# Mutating a minibinder against a tyrosine phosphatase domain protein

The target is a tyrosine-protein phosphatase domain-containing protein from Entelegynae.

Target sequence: MARKYEEWNYNMRREMQEIVPGLFLGPLACAGKSKLEMLIEVGITHMVCVRHEKEVSFIQPNFPEKFKYIVINLKDYDSSMIPIFSKVKVFVDNGLKEGGKVLVYGNTGTCVSASLVIAYVMETNHMSYTDAYALVSKKRQCIGPTEACLQQLMEYEPIYKAVRTHLNGHTSELTGRQKRQFDEVEEISLNSKMDIC

Starting binder sequence: SKGPYLRQLDSLRKKTIAGIEELQAKGNLTASQIKQLKQMRLLKKLIGDLVKNIDKKSIKKVQRETMELQDMVDNAFDDVEVEDKKQ

Modelled complex:
């Protein structure tokens, strides 16, 4: 019944896959200018656009009037993904609560974008990074986060568990970053190394 | 071995050069087509830079960067095709 292990072929890397209900992971090719009708038909409403500063001229939100975007801009240095894991988690949760669906994408959809989805699965399903990785890898078999990304995923687990324990007794005012800017584009800049060139 | 990646990069370089030449041959380029030309010239440079530095990189890194460049080239040509259909 489940199609979790349909035979993977090379061309599927250019498509998006549903990782958990309503959350998709894919490459830029699935969010390109020719894909508006497909994205609407699937029911995408929210997009997490991951790009390195060198990719800005190649990766832009193509449909800012149709979808709500958060843009993750990566830089060359000492970026921690930890703050962005929590921000992406809130963005995805809000999209799903609105009855929408969320696509997380980058150029190839295999490293930082995959790491964001793995972090989401870890936190929402209370999984270790290893189990979350396996879950995401079953659906999108071309993922390959770097060791740096994997290290940060492992470091994220105790962090969100500590925050969750605190939030069970309090509201989440400590982050206070969710505003009324989701009807267009929200950008977040991070320092991270780019593996292109 | 890195041989297959070098062959793939050579193919990408040739495709990108052909795309540049095709855009230049059209004349009277739109703003969108000028942007596409700039993108292809940058891709040509990025491919050349990887080839120049291929011996300094691990095979895993070469594989990943080659795949990334392949996808960027494919996306650039998809964008050209979309723009051509508007005409």
């Amino acid at each position: 019944m489940a199609r979790k292990y349909e035979e993977w072929n090379y061309n599927m890397r250019r498509e998006m896959q549903e990782i958990v209900p309503g959350l998709f992971l894919g490459p830029l090719a699935c969010a390109g200018k020719s894909k508006l009708e497909m994205l609407i038909e699937v029911g995408i409403t929210h997009m997490v656009c991951v790009r390195h500063e060198k990719e800005v001229s190649f990766i832009q939100p193509n449909f800012p009037e149709k979808f709500k975007y958060i843009v993750i801009n990566l830089k060359d240095y000492d970026s921690s993904m930890i703050p962005i894991f929590s921000k992406v988690k809130v963005f995805v949760d809000n999209g799903l609560k609105e009855g929408g669906k969320v696509l997380v994408y980058g150029n190839t959809g295999t490293c930082v974008s995959a790491s964001l989805v793995i972090a989401y699965v870890m936190e929402t399903n209370h999984m270790s990074y290893t189990d979350a990785y396996a879950l995401v890898s079953k659906k999108r078999q071309c993922i390959g986060p770097t060791e740096a990304c994997l290290q940060q995923l492992m470091e994220y687990e105790p962090i969100y568990k500590a925050v969750r324990t605190h939030l069970n007794g309090h509201t989440s005012e400590l982050t206070g970053r969710q505003k009324r800017q989701f009807d267009e584009v929200e950008e977040i800049s991070l320092n991270s190394k780019m593996d292109i060139c | 071995s890195k041989g297959p990646y070098l062959r793939q990069l050579d193919s990408l370089r040739k495709k990108t050069i052909a795309g540049i030449e095709e855009l230049q041959a059209k004349g009277n380029l739109t703003a969108s087509q000028i942007k596409q030309l700039k993108q292809m010239r940058l891709l040509k440079k990025l491919i050349g830079d990887l080839v120049k530095n291929i011996d300094k990189k691990s095979i895993k890194k070469v594989q990943r960067e080659t795949m990334e460049l392949q996808d960027m080239v494919d996306n650039a040509f998809d964008d050209v095709e979309v723009e051509d259909k508007k005409q």

Every structure and binding outcome here was predicted by computation, and none was measured.

1. The first round changed the binder's Met72 to Tyr, in helix 3, where the methionine had rested against the target's Phe58. Per the model, the mutation probably impaired recognition of the target, and the starting design remained the running best. The variant could not be placed reliably on the target, so it is only a guess that a rigid aromatic ring was too bulky here.

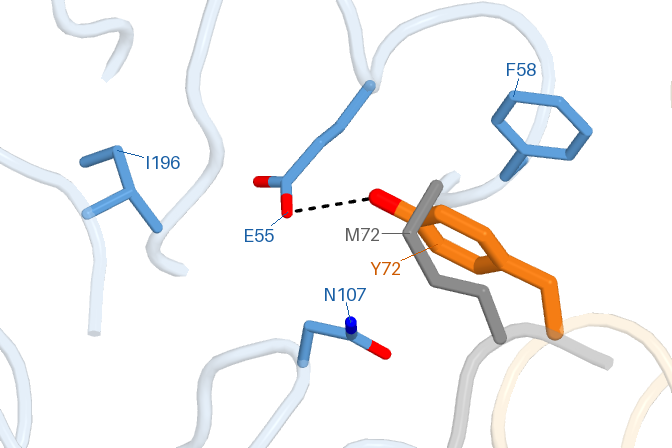
Met72 to Tyr, with the old side chain in gray, the new one in orange, and target residues Glu55, Phe58, Asn107 and Ile196 in blue. In every panel, a dashed line is a polar contact in that particular model; some don't hold up in repeat predictions, and the text doesn't count them.

2. This round paired Lys61 to His with Glu68 to Phe, both in binder helix 3. Lys61 had no consistent partner, while the backbone of Glu68 hydrogen-bonded to the target's Asn107. All told, the variant was predicted to bind far more weakly, and it was dropped. No dependable bound structure emerged to explain the loss, and this round alone could not separate the mutations.

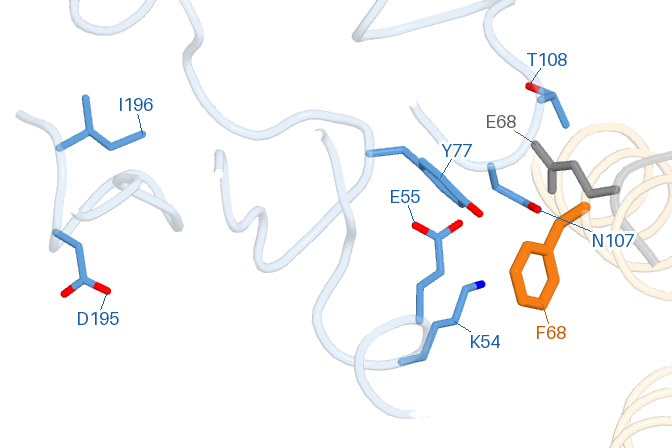
Glu68 to Phe, with target residues including Lys54, Glu55, Asn107 and Thr108.

3. Ser32 to Glu altered a position in binder helix 2 that had no lasting contact with the target. Placed in the running best, it shifted predicted binding favorably and was kept. The glutamate formed a salt bridge with the target's Lys33. Its extra length and negative charge probably let it engage a lysine that serine could not.

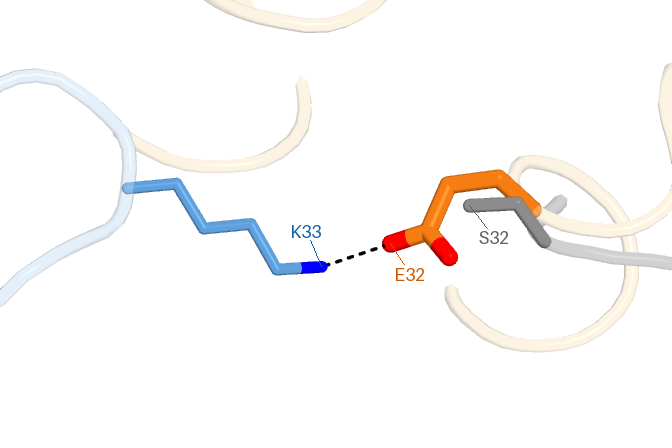
Ser32 to Glu, with the target's Lys33.

4. Next came Met72 to Leu, replacing the helix 3 methionine that lay against the target's Phe58. Per the model, this probably enhanced recognition by a large margin, and it joined the running best. Leucine kept the Phe58 contact and also touched the target's Asn107. A compact, branched hydrophobic side chain may fill this space more snugly than flexible methionine or bulky tyrosine.

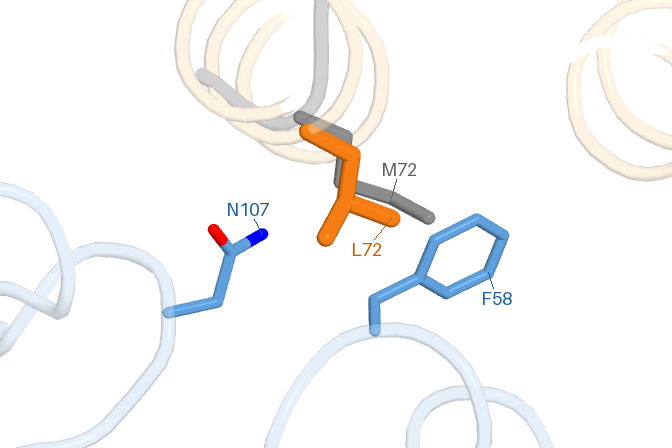
Met72 to Leu, with the target's Phe58 and Asn107.

5. Leu46 to Met in binder helix 2 was combined with Ala76 to Val in helix 3. Leu46 had leaned on the target's Phe58, and Ala76 had no regular contact. The variant was predicted to bind more strongly, and both mutations were carried forward. Met46 stayed on Phe58, Val76 now reached the same ring, and the binder's Asp79 settled against the target's Lys33. Fuller hydrophobic cover of Phe58 is a plausible reason, though neither mutation can be credited alone.

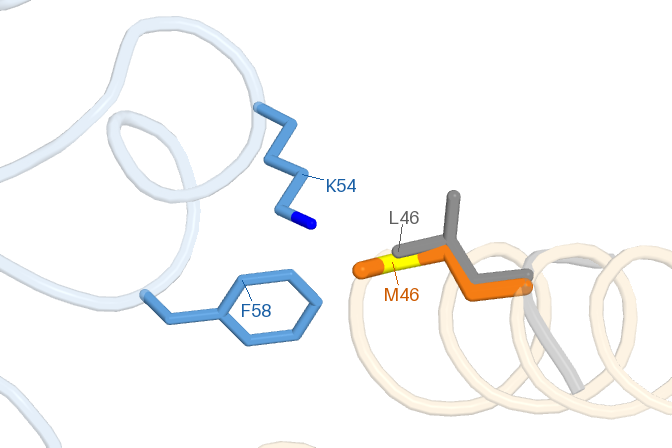
Leu46 to Met, with the target's Lys54 and Phe58.

6. The binder then received Leu43 to Val in helix 2 and Asp71 to Ser in helix 3. On the target, Leu43 had touched Phe58, while Asp71 had formed salt bridges with Arg13 and Arg14 and lain against Thr108. Placed in the running best, the pair left predicted binding about where it was and was not kept. Val43 still met Phe58, and Ser71 hydrogen-bonded to the target's Asn107, including its backbone. The target's Arg14 lost its hydrogen bond with binder Asn75 but gained a salt bridge with binder Asp74, so the new polar contacts may have offset the lost ones.

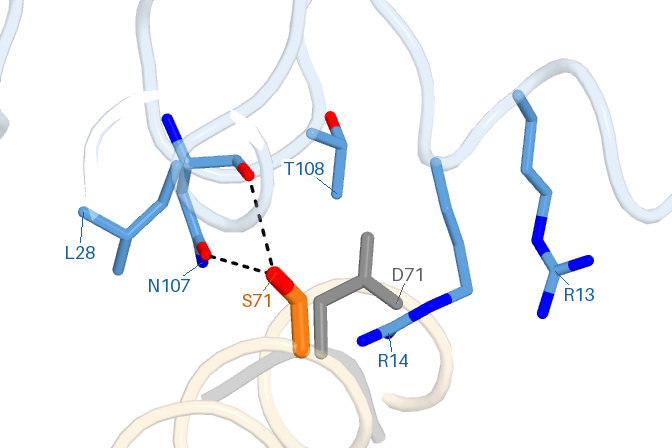
Asp71 to Ser, with the target's Arg13, Arg14, Leu28, Asn107 and Thr108.

7. Glu68 to Leu replaced the helix 3 residue whose backbone bonded to the target's Asn107, and which by now also touched the target's Cys197. Per the model, it probably impaired recognition severely, and it was set aside. Leucine lost those contacts and only grazed the target's Thr108. Despite some gains elsewhere, the binder's Asp71, Leu72 and Asp78 parted from the target's Thr108, Asn107 and Arg14, respectively. A hydrophobic residue here seems to have unsettled the seating of helix 3.

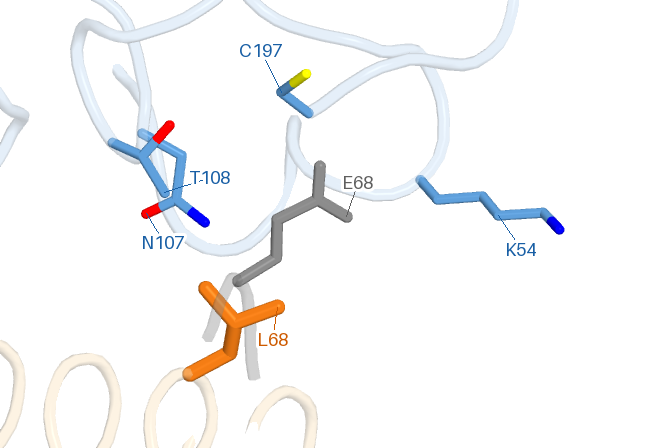
Glu68 to Leu, with the target's Lys54, Asn107, Thr108 and Cys197.

8. In binder helix 1, Leu6 to Tyr changed a residue with no persistent target contact. All told, the variant was predicted to bind about as well as the running best, which stayed unchanged. Tyrosine found no partner either, presumably because this position lay away from the interface.

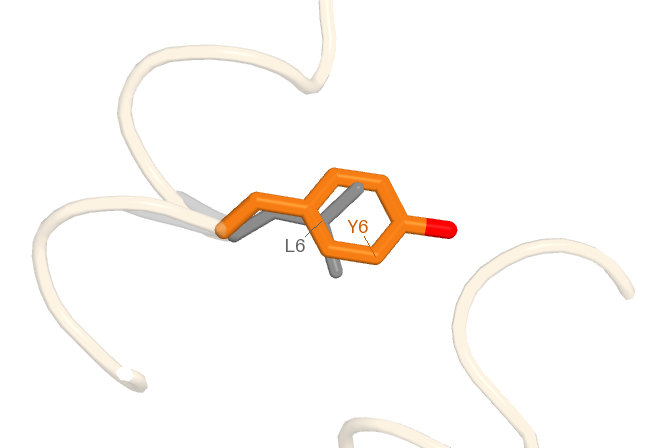
Leu6 to Tyr, with no target residue near enough to show.

9. Glu21 to Lys reversed a charge in binder helix 1, where the glutamate had not engaged the target. The mutation left computed binding essentially where it was and was not adopted. Lysine also stayed clear of the target. Elsewhere, binder Glu68 gained a salt bridge with target Lys54 and binder Asp79 lost touch with target Lys33, apparently with little net effect.

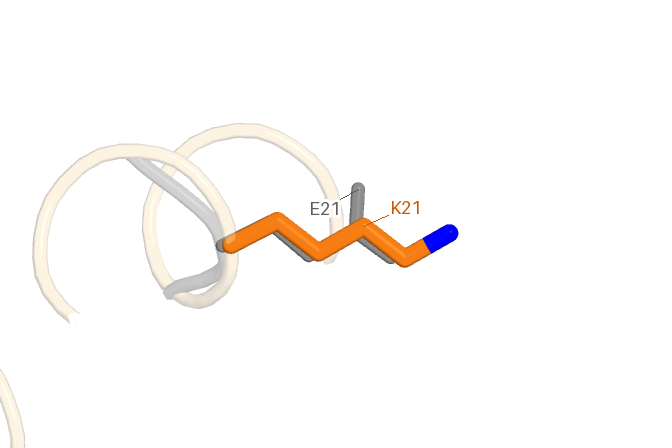
Glu21 to Lys, with no target residue in range.

10. Asp78 to Asn and Val82 to Asn were made together, late in binder helix 3. Asp78 had formed a salt bridge with the target's Arg14, and Val82 had just brushed the target's Ser34. Per the model, the pair probably left recognition intact, and the running best stood. Each asparagine only skimmed Ser34, the salt bridge was gone, and binder Asp79 came away from target Lys33. That bridge may have been dispensable because the binder's Asp71 still paired with Arg14.

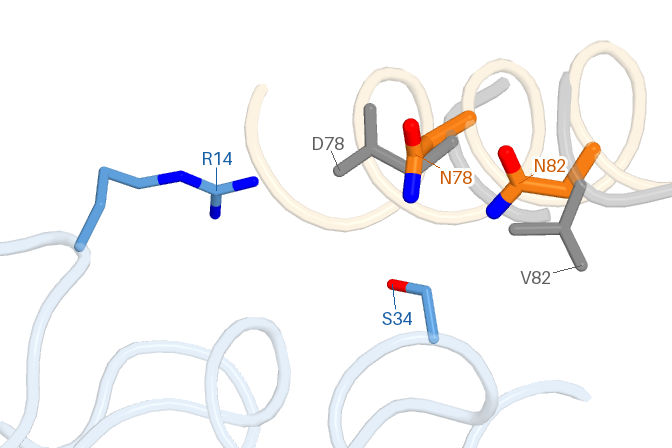
Asp78 to Asn and Val82 to Asn, with the target's Arg14 and Ser34.

11. Lys61 to His was now tried alone. In the running best, this helix 3 lysine formed a salt bridge with the target's Asp195. The variant was expected to bind much as before, and it was not kept. Histidine made no stable contact, suggesting that the bridge contributed little. This also pointed to Glu68 to Phe as the likelier cause of the loss in round 2, although the surrounding design had since changed.

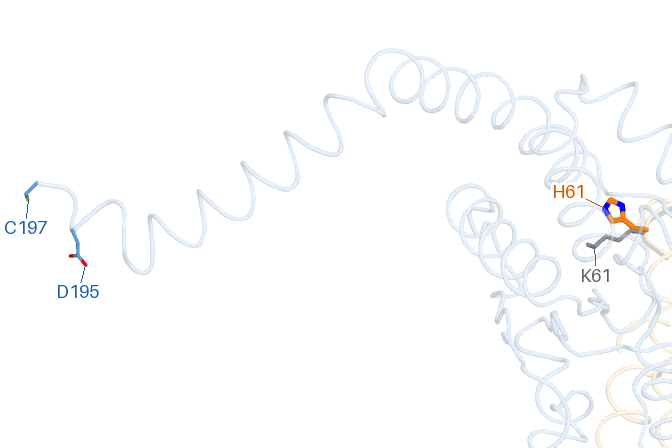
Lys61 to His, with the target's Asp195 and Cys197.

12. Glu68 to Tyr revisited the binder residue that touched the target's Cys197 and bonded through its backbone to the target's Asn107. Placed in the running best, it shifted modelled binding unfavorably, so glutamate stayed. Tyrosine hydrogen-bonded to the target's Glu55 and pressed against both Glu55 and Asn107, but the binder moved, and its Asp71 lost contact with the target's Thr108. As with leucine, replacing glutamate appeared to disturb helix 3, and the new contacts probably could not make up for it.

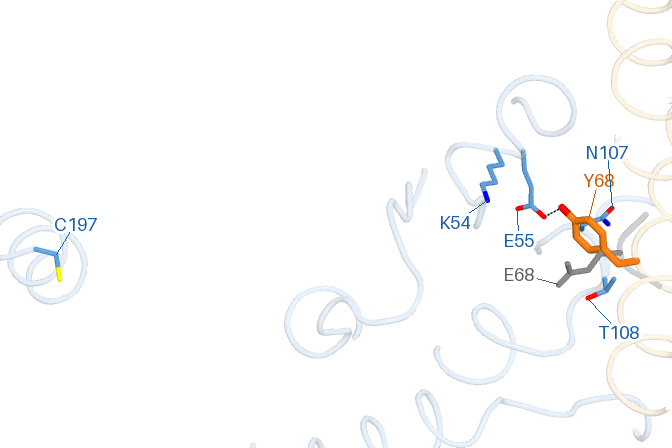
Glu68 to Tyr, with the target's Lys54, Glu55, Asn107, Thr108 and Cys197.

13. Lys61 to Ile put a hydrophobic side chain in place of the binder lysine paired with the target's Asp195. Per the model, recognition was probably unaffected, and the running best was retained. Isoleucine, like histidine, had no steady hold on the target. Salt bridges exposed to water often add little, which could explain both results.

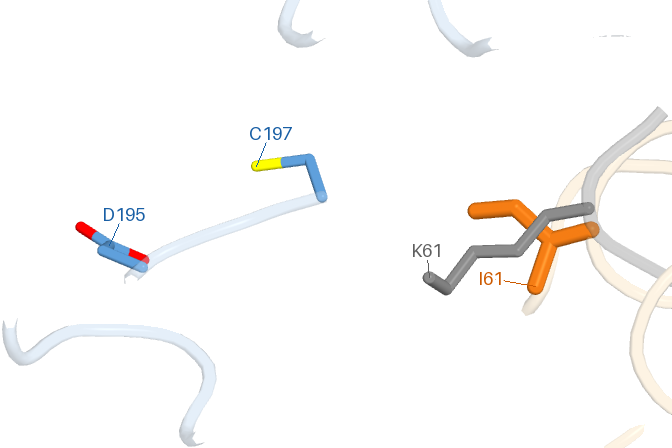
Lys61 to Ile, with the target's Asp195 and Cys197.

14. In binder helix 2, Leu42 to Asp replaced a side chain that sat against the target's Phe58. All told, the variant was predicted to bind far more weakly and was discarded. Aspartate made only glancing contact with the target's Ser57 and Phe58, and binder Glu68 ended up near the like-charged target Glu55. A short, charged group probably gave up hydrophobic packing while being costly to shield from water beside the ring.

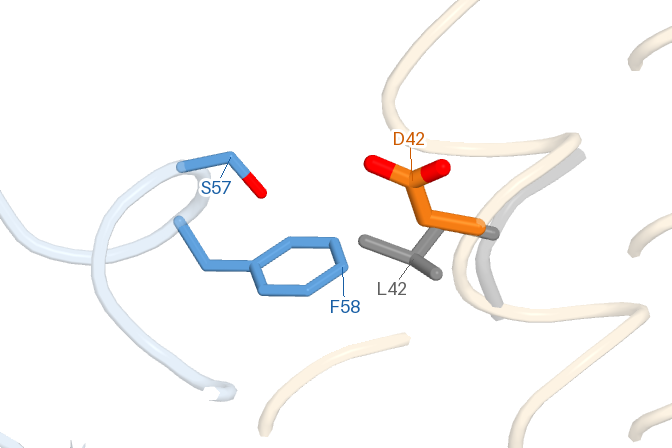
Leu42 to Asp, with the target's Ser57 and Phe58.

15. Gln39 to Val changed a helix 2 residue that had hydrogen-bonded to the backbone of the target's Ser57 and lain along its Phe58. The mutation shifted predicted binding sharply for the worse, and glutamine was retained. Valine still touched Phe58, but its side chain could not make the hydrogen bond. Some contacts appeared elsewhere, while the binder's Leu43, Glu68 and Asp71 lost their links to the target's Phe58, Asn107 and Thr108, respectively. Glutamine's bond likely helped hold the wider interface in register.

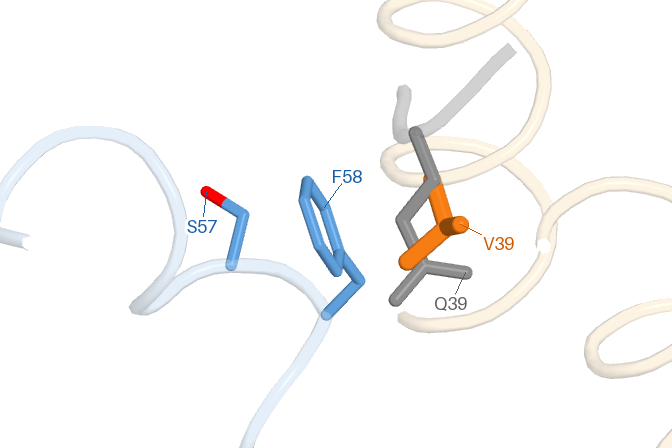
Gln39 to Val, with the target's Ser57 and Phe58.

16. Leu43 to Phe in binder helix 2 came with Leu72 to Val in helix 3. Both leucines had contacted the target's Phe58, and Leu72 also reached its Asn107. Per the model, the pair probably impaired recognition, and it was not carried forward. Both new residues met Phe58, but Val72 fell short of Asn107. Alongside some gains elsewhere, the binder's Met46, Glu68 and Asp71 lost their links to the target's Phe58, Asn107 and Thr108, respectively. Phenylalanine may have crowded its neighbors, or valine may have been too small, but neither was tested alone.

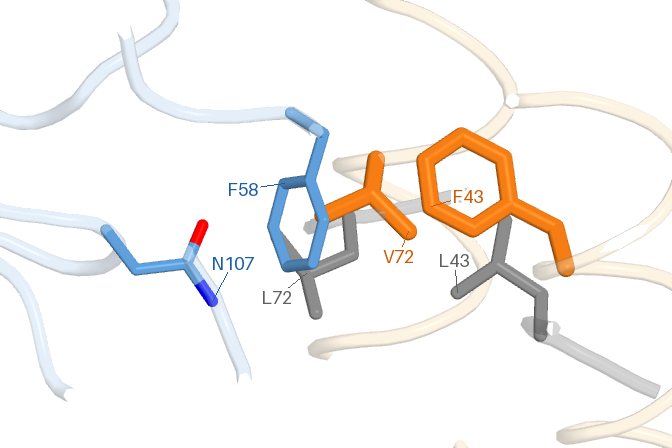
Leu72 to Val and Leu43 to Phe, with the target's Phe58 and Asn107.

The best design overall was the one from round 5, carrying Ser32 to Glu, Leu46 to Met, Met72 to Leu and Ala76 to Val. It was predicted to bind far better than the start, and its interface was modelled with confidence.

Final binder sequence: SKGPYLRQLDSLRKKTIAGIEELQAKGNLTAEQIKQLKQMRLLKKMIGDLVKNIDKKSIKKVQRETMELQDLVDNVFDDVEVEDKKQ

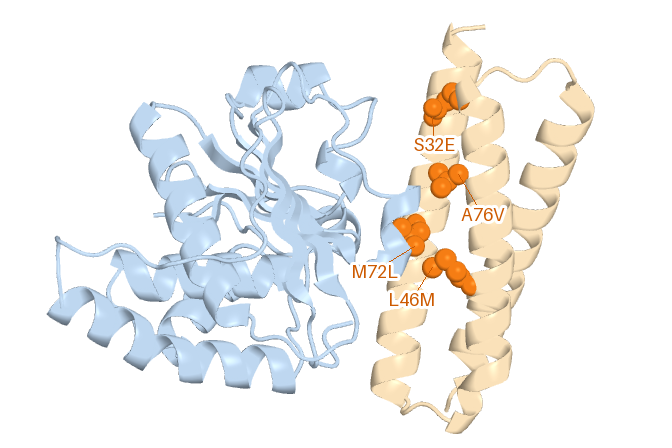
The final complex, with the target in pale blue, the binder in pale orange, and side chains that differ from the start as orange spheres.

Above all, the predictions favor a binder that surrounds the target's Phe58 with well-fitted hydrophobic side chains: Leu42, Leu43 and Met46 from helix 2, and Leu72 and Val76 from helix 3. Leucine was the best residue tried at position 72, where it also reached the target's Asn107.

Around that core, they favor glutamine at binder position 39 to bond with the backbone of target Ser57, glutamate at 68 beside target Asn107, and glutamate at 32 opposite target Lys33. The binder's Asp71, Asn75 and Asp78 met the target's Arg13 and Arg14 patch, though that network tolerated rearrangement. Binder positions 6, 21, 61 and 82 appeared indifferent to the changes tried.

The predictions argue against aspartate at binder position 42, valine at 39, tyrosine at 72, leucine or an aromatic ring at 68, and the pairing of phenylalanine at 43 with valine at 72.